Fitting an antibody to an acidic, helical site on a YfcL family protein

The site on this YfcL family protein posed a mixed chemical problem. Its helices carried acidic side chains among aromatic and aliphatic ones, so an antibody Fv had to cover nonpolar surface while leaving each carboxylate with either water or a polar partner.

Target sequence: MGSSMDFDQLVEQLETVFDEAVVSGTDDELFASGYLRGHFDLVVAQLEMAGETQPENIMPALREAVHKTRHELSPADQAHINNVIDKLALKATNGNAA

Starting Fv: VH: QVQLVQSGAEVKKPGASVKVSCKASGYTFTDYFLHWVRQAPGQGLEWMGYIIPLGGRTSYHQNFKDRVTMTRDTSISTAYMELSRLRSDDTAVYYCARQKEMKPNDYHLDIWGQGTTVTVSS VL: DIVMSQSPSSLSASVGDRVTITCKSSQSLYLSSIASHLLAWYQQKPGKSPKLLIYWASTRASGVPDRFSGSGSGTDFTLTISSLQPEDFATYYCQQDRGVITFGQGTKLEIK

Structure prediction before any mutation:
Amino acid sequence: MGSSMDFDQLVEQLETVFDEAVVSGTDDELFASGYLRGHFDLVVAQLEMAGETQPENIMPALREAVHKTRHELSPADQAHINNVIDKLALKATNGNAA
Amino acid sequence: QVQLVQSGAEVKKPGASVKVSCKASGYTFTDYFLHWVRQAPGQGLEWMGYIIPLGGRTSYHQNFKDRVTMTRDTSISTAYMELSRLRSDDTAVYYCARQKEMKPNDYHLDIWGQGTTVTVSS
Amino acid sequence: DIVMSQSPSSLSASVGDRVTITCKSSQSLYLSSIASHLLAWYQQKPGKSPKLLIYWASTRASGVPDRFSGSGSGTDFTLTISSLQPEDFATYYCQQDRGVITFGQGTKLEIK
Repeated sequence: MGSSMDFDQLVEQLETVFDEAVVSGTDDELFASGYLRGHFDLVVAQLEMAGETQPENIMPALREAVHKTRHELSPADQAHINNVIDKLALKATNGNAA
Repeated sequence: QVQLVQSGAEVKKPGASVKVSCKASGYTFTDYFLHWVRQAPGQGLEWMGYIIPLGGRTSYHQNFKDRVTMTRDTSISTAYMELSRLRSDDTAVYYCARQKEMKPNDYHLDIWGQGTTVTVSS
Repeated sequence: DIVMSQSPSSLSASVGDRVTITCKSSQSLYLSSIASHLLAWYQQKPGKSPKLLIYWASTRASGVPDRFSGSGSGTDFTLTISSLQPEDFATYYCQQDRGVITFGQGTKLEIK
């Protein structure tokens, strides 16, 4: 198997991070995951409509979307969000590291 | 005129599935998130999830994730919510509702369908 | 999930009265980008779907009469009807969306 995950497969893997937070997360993890899930869903929809469905496009687009809104967040909220971003990045690296 | 028109009332037996439709008019269907909210008789409102009609992506409340499927058909500006393995406590009015702006983390619902009554009884 | 607690569960009031309904969240609903709180109020008349009254704690939705106002901060919020009208007989719900959307249990307002 020489190929990495395709776009849809990576999306599904990234969704497991959000699902885990909902089931077993602290209140701060629930907030951070909910915040990111909204941005993630919109980013994925926008990439699909633009025909930019390479799996490596997801995490940079998500980071950019969150970066644009970082000033609305307290330092503590930003830290919680960055922790979830790190979990997502790890999933994406494992999916794309073929 | 902006409106959401839902399909008619349903009577189901336990274990069955129900699929409710929600037709949008008067606005660009793909520009807004669409939410589903239910209300059991004499009870408050319970959020079930949303669909982004642009692309069809969904997010479900954990209580419904294994039984609910939300879909849409953009050619007819219609969203659908299907709930499977129905139980008597799924008896409720089911609403579709439009999020005022297509913006994450700002989910206030400005336009609501008229509701669809689903009754689950033996 | 963020718990939303409304009080009272029901009340009776006369036309012309000033009515207040409170809503308390288990966590702060503040969001700095809007310099406000992710809290909405809905009105639901018997047999009808909910209608958005207030969003961002204090912003009236389009077409909502001036007698409806929202206030509060952090975890404590109030919906006020300054001069109750006969058409205001309804159940009122608060809703938060800082986390997974949750609603208060509702406050039933009956006109004497």

The structures and outcomes described here all came from computer models, and none was checked by experiment. Antibody residues are labelled heavy or light and numbered sequentially along each chain.

In the starting model, heavy Tyr50, Ile52 and Arg57 of CDR-H2 gathered around target Asp41. CDR-H3 lay against target Tyr35, Gly38, His39 and Leu42, while the light chain reached target Phe31, Glu72 and Asp77. Each variant was built on the best design so far, called the template, and compared with it.

1. Heavy R57P/N105R was predicted to impair binding. In the template, heavy Arg57 formed salt bridges with target Glu15 and Asp41 and lay against Val44, while heavy Asn105 hydrogen-bonded to the backbone of target Tyr35. The variant could not be placed reliably on the target, so its contacts were unknown. Proline cannot form salt bridges and arginine is much longer than asparagine, so either substitution could have been responsible.

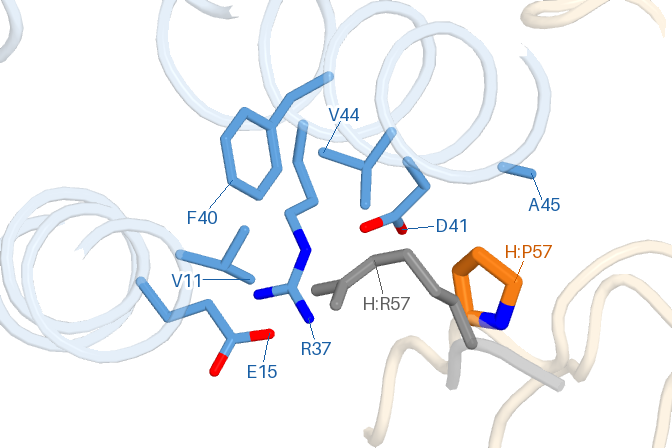
Heavy R57P is laid onto the template's pose near target Glu15, Asp41 and Val44, with the old side chain gray, the new one orange and target residues blue. The close-ups each come from a single predicted structure, whose polar contacts are dashed; the description keeps to bonds found in a majority of the models.

2. Heavy R57D alone was expected to give a weaker binder. No dependable binding geometry emerged, but the substitution put a negative charge where arginine had paired with target Glu15 and Asp41. Although heavy Arg57 also sat near the like charge of target Arg37, attraction to the acids probably outweighed that repulsion.

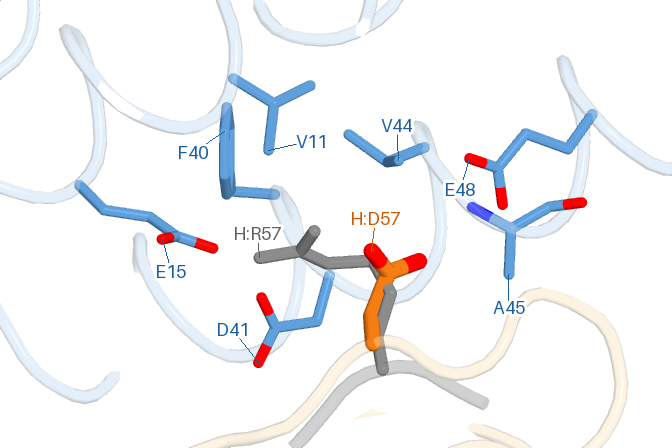
Heavy R57D is shown with target Glu15, Asp41, Val44 and Glu48.

3. Heavy Y50H/R57H was predicted to destabilize the complex. Both original residues engaged target Asp41, heavy Tyr50 through a hydrogen bond and heavy Arg57 through a salt bridge. Histidine is shorter than either and mostly uncharged at neutral pH, so it may have filled neither role, though the model was too uncertain to show this.

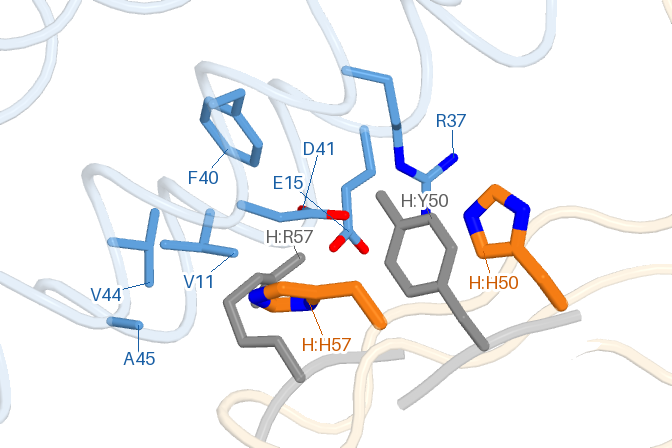
Heavy Y50H/R57H appears beside target Glu15, Arg37 and Asp41.

4. Light A57V left predicted binding essentially unchanged. Neither alanine nor valine at this CDR-L2 position made lasting contact with the target, so the added nonpolar bulk presumably had nothing on it to cover. The starting design remained the template.

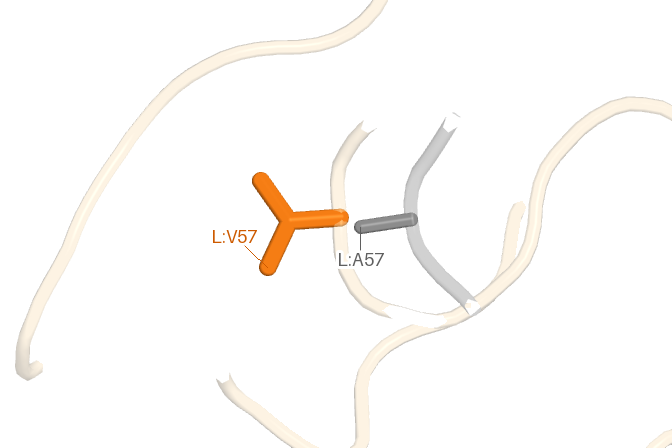
Light A57V is shown with no target residue near enough to be drawn.

5. Light I34L/R98F was predicted to improve binding and became the template. In CDR-L3, light Arg98 had rested against target Phe31 and formed a salt bridge with target Asp77. Phenylalanine gave up that bridge but touched both Phe31 and Leu73 of the target, suggesting that nonpolar packing was worth more here than the charge pair. Light residue 34, in CDR-L1, made no consistent contact before or after, but the two substitutions arrived together and neither could take sole credit.

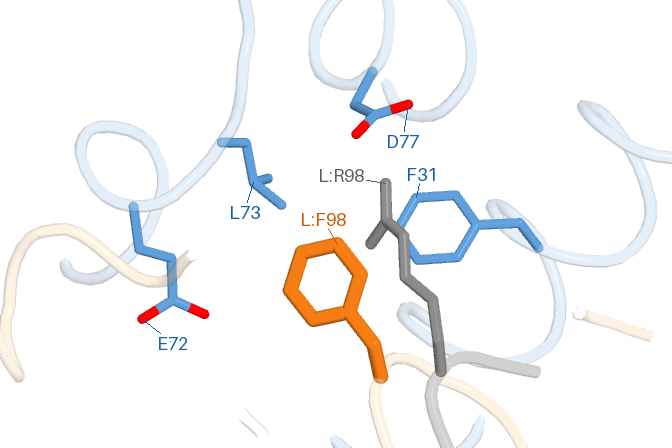
Light R98F is drawn with target Phe31, Leu73 and Asp77.

6. With heavy N105G, the Fv was expected to be a weaker binder. Heavy Asn105 in CDR-H3 had both nestled against target Tyr35 and hydrogen-bonded to its backbone. The variant had no trustworthy pose, but removing the side chain plausibly cost those interactions, and glycine may also have loosened the loop.

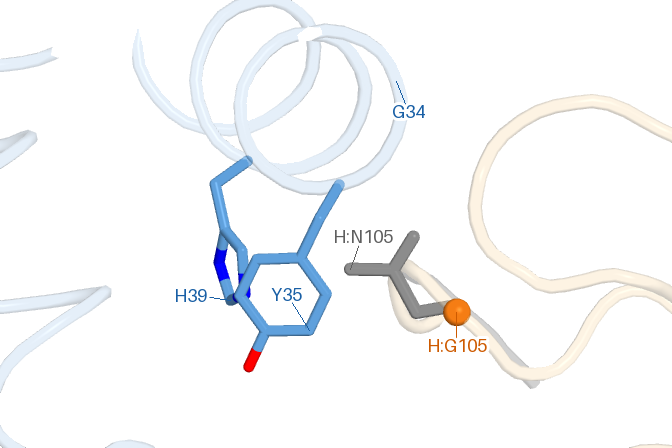
Heavy N105G is shown near target Gly34, Tyr35 and His39.

7. Heavy T58W with light V100T made no appreciable difference to predicted binding, and neither was kept. Heavy Thr58 had a backbone hydrogen bond with target Arg37, whereas tryptophan only grazed target Arg37 and Asp41. Light residue 100 exchanged a marginal contact with target Gly34 for one with Leu30, and light Phe98 lost its contact with target Leu73. The large new ring apparently found little surface to bury.

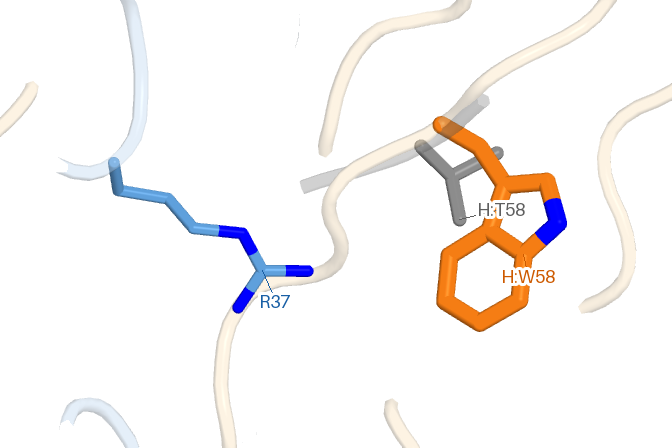
Heavy T58W appears next to target Arg37.

8. Heavy F33W was predicted to stabilize the complex greatly and was carried forward. Both rings at this CDR-H1 position lay against target Leu42. Elsewhere, light Ser32 gained a backbone-to-backbone hydrogen bond with target Glu72, light Ser33 settled against the same residue, and heavy Lys65 no longer sat near the like charge of target Arg37. As a lone substitution, tryptophan could be credited with the gain. Its broader ring may have covered the helix more completely, although the contacts only partly explained so large an effect.

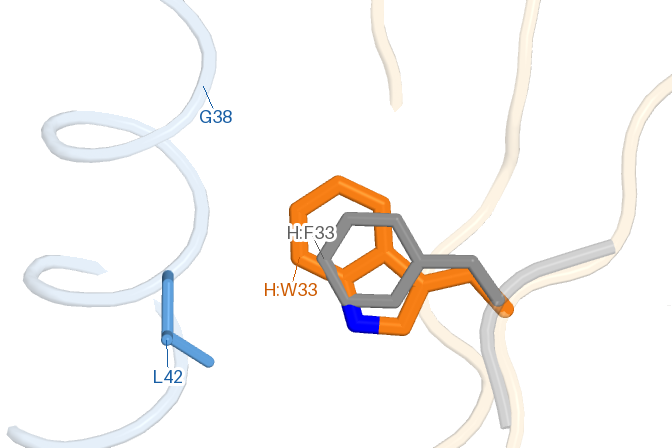
Heavy F33W is shown with target Gly38 and Leu42.

9. Heavy I52F with light Y30S/G99A was expected to yield a much weaker binder. Heavy residue 52 shifted its contact from target Asp41 to Leu42 and Ala45, and heavy Tyr50 stopped packing against target Asp41. Light Ala99 met target Leu30, where glycine had skimmed target Phe31, Gly34 and Tyr35. Light Ser30 lacked the tyrosine's faint contact with target Glu72, and light Leu31 and Ser32 lost contacts with target Glu72 and His71, respectively. Extra bulk at heavy 52 or light 99 may have pushed the interface out of register.

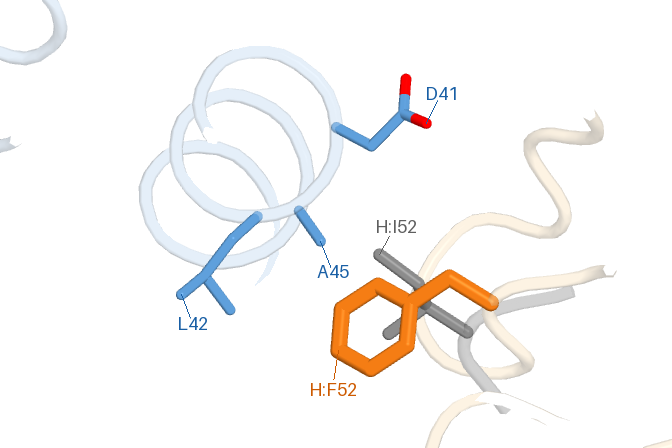
Heavy I52F is drawn beside target Asp41, Leu42 and Ala45.

10. Heavy I52F/N105G with light G99A was predicted to impair binding severely. These substitutions altered the isoleucine against target Asp41, the asparagine bonded to target Tyr35 and the glycine near target Gly34, and no reliable complex was obtained. The loss was larger than that seen with heavy N105G on an earlier template, which cast further suspicion on heavy I52F and light G99A without separating them.

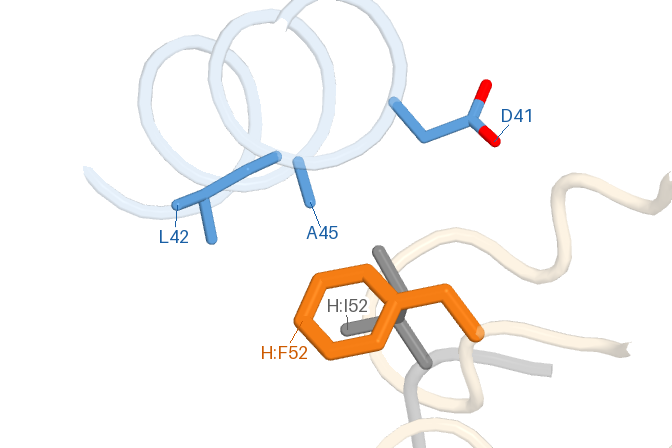
Target Asp41, Leu42 and Ala45 are shown around heavy I52F.

11. Heavy D106R with light Y30S/I101V was expected to make a stronger binder, and all three substitutions entered the template. Heavy Asp106 in CDR-H3 had no regular partner on the target, but arginine formed a salt bridge with target Glu72. Light residue 30 went from brushing target Glu72 to brushing Ser74, and light residue 101 stayed out of contact. Light Leu31 left target Glu72, and light Ser32 lost its hydrogen bonds to the backbone of target His71 and Glu72. The new charge pair was a plausible source of the gain, though no variant isolated it.

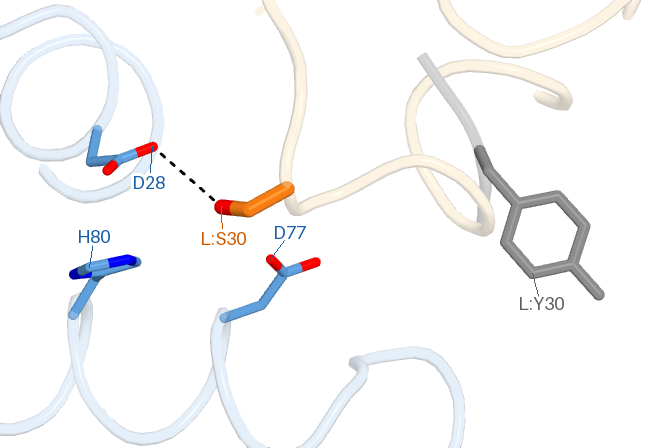
Light Y30S is shown near target Asp28, Asp77 and His80, with the old binder laid onto the new pose.

12. Heavy Y50K/N105I with light S30N was predicted to destabilize the complex markedly. Heavy Lys50 replaced the tyrosine's hydrogen bond and packing with a salt bridge to target Asp41, but heavy Arg57 lost its own bridge to that acid and paired with target Glu48. The lysine thus seemed to displace an existing partner. Heavy Ile105 still touched target Tyr35 but lacked the hydrogen bond to its backbone, and light Asn30 made no lasting contact.

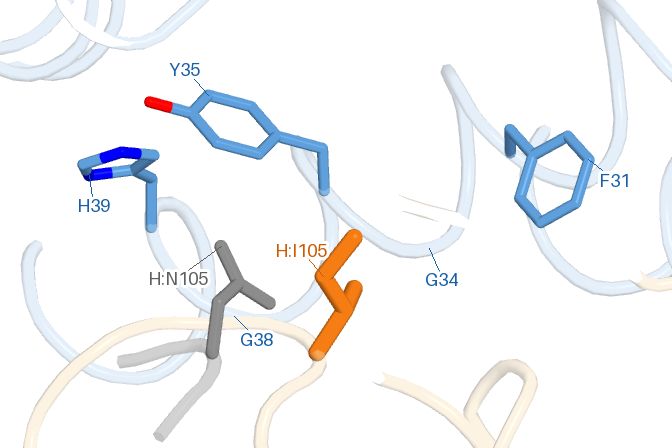
Heavy N105I appears with target Phe31, Tyr35 and His39.

13. With heavy W33F/Y107H, the Fv was expected to be a far weaker binder. In this template heavy Trp33 covered target Gly38 and Leu42, whereas phenylalanine scarcely reached Leu42. Heavy residue 107 lost a slight contact with target Gly38, and heavy Tyr50 lost its packing against target Asp41, although heavy Met102 gained contact with target Leu42. The histidine may have contributed, but the result agreed with variant 8 in favoring the larger ring at heavy 33.

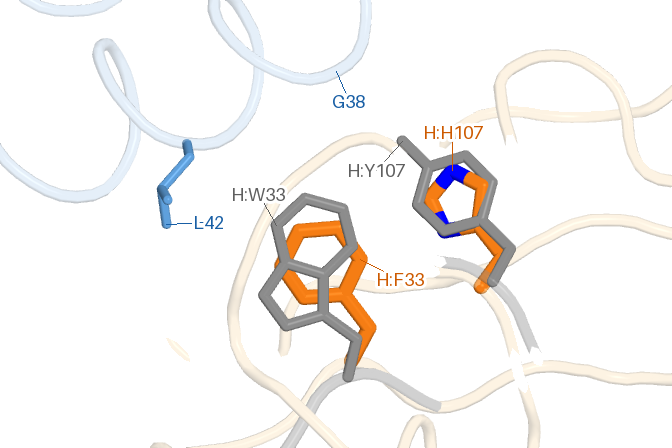
Heavy W33F/Y107H is drawn with target Gly38 and Leu42.

14. Heavy P104H/N105T with light L31M was predicted to impair binding substantially. Heavy Pro104 had fitted against target Gly38, His39 and Leu42. Histidine added hydrogen bonds to target His39 and Glu72 and reached Tyr35, but left Leu42. Heavy Thr105 stayed against target Tyr35 without the backbone hydrogen bond. Light Met31 lost the leucine's contacts with target Phe31 and Asp77, while light Leu38 came to touch Phe31. The new hydrogen bonds apparently could not repay these losses.

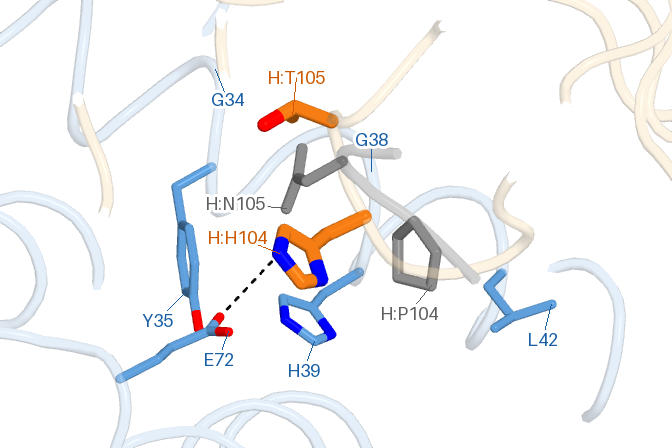
Heavy P104H/N105T is shown among target Tyr35, Gly38, His39, Leu42 and Glu72.

15. Heavy I52K with light L31K was predicted to destabilize the complex severely. Heavy Ile52 had lain against target Asp41, and light Leu31 against target Phe31 and Asp77. Each lysine therefore replaced a residue beside an acid, yet the variant could not be positioned with confidence. These positions may have called for compact nonpolar shapes, since stripping water from a charge is costly unless its partner is precisely placed.

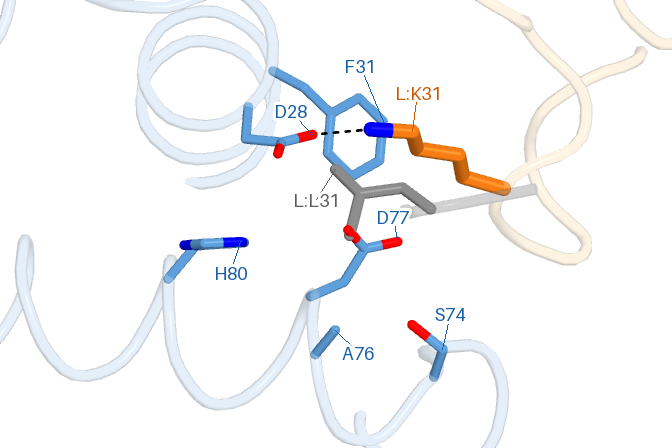
Light L31K appears near target Asp28, Phe31 and Asp77.

The best design overall was variant 11, which was expected to be a much stronger binder than the starting Fv. It carried heavy F33W/D106R and light Y30S/I34L/R98F/I101V, and its interface was modelled with confidence.

Final Fv: VH: QVQLVQSGAEVKKPGASVKVSCKASGYTFTDYWLHWVRQAPGQGLEWMGYIIPLGGRTSYHQNFKDRVTMTRDTSISTAYMELSRLRSDDTAVYYCARQKEMKPNRYHLDIWGQGTTVTVSS VL: DIVMSQSPSSLSASVGDRVTITCKSSQSLSLSSLASHLLAWYQQKPGKSPKLLIYWASTRASGVPDRFSGSGSGTDFTLTISSLQPEDFATYYCQQDFGVVTFGQGTKLEIK

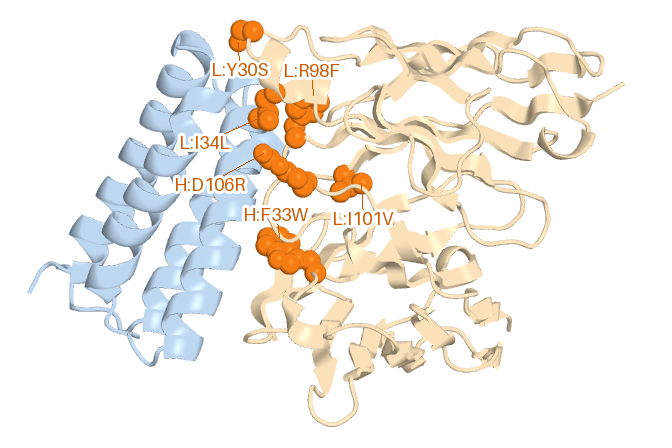
The whole final complex is shown with the target pale blue, the binder pale orange and the side chains that differ from the start as orange spheres.

The predictions favored broad nonpolar cover over target Gly38 and Leu42, supplied by heavy Trp33 and Pro104, with the tryptophan the best-supported gain. Target Phe31 was likewise met by nonpolar side chains: light Leu31, Phe98 and Leu34, the last of which also touched target Tyr35 and Glu72 in the final model. Around target Asp41, the preferred arrangement was a hydrogen-bonding tyrosine at heavy 50, a compact isoleucine at heavy 52 and an arginine at heavy 57 that also reached target Glu15. Heavy Asn105 supplied a short amide for the backbone of target Tyr35, and every variant that replaced it fared worse. Heavy Arg106 and Lys65 paired with target Glu72 and Asp19, respectively.

The predictions disfavored removing the positive charge at heavy 57 or the amide at heavy 105, and shrinking the ring at heavy 33. Lysine at heavy 50, heavy 52 or light 31, and extra bulk at heavy 52, heavy 104 or light 99, also appeared only in losing variants, though always alongside other substitutions. Even on this acidic surface, the models seemed to favor added positive charge only where it could reach a carboxylate without displacing another salt bridge or replacing a well-packed nonpolar side chain.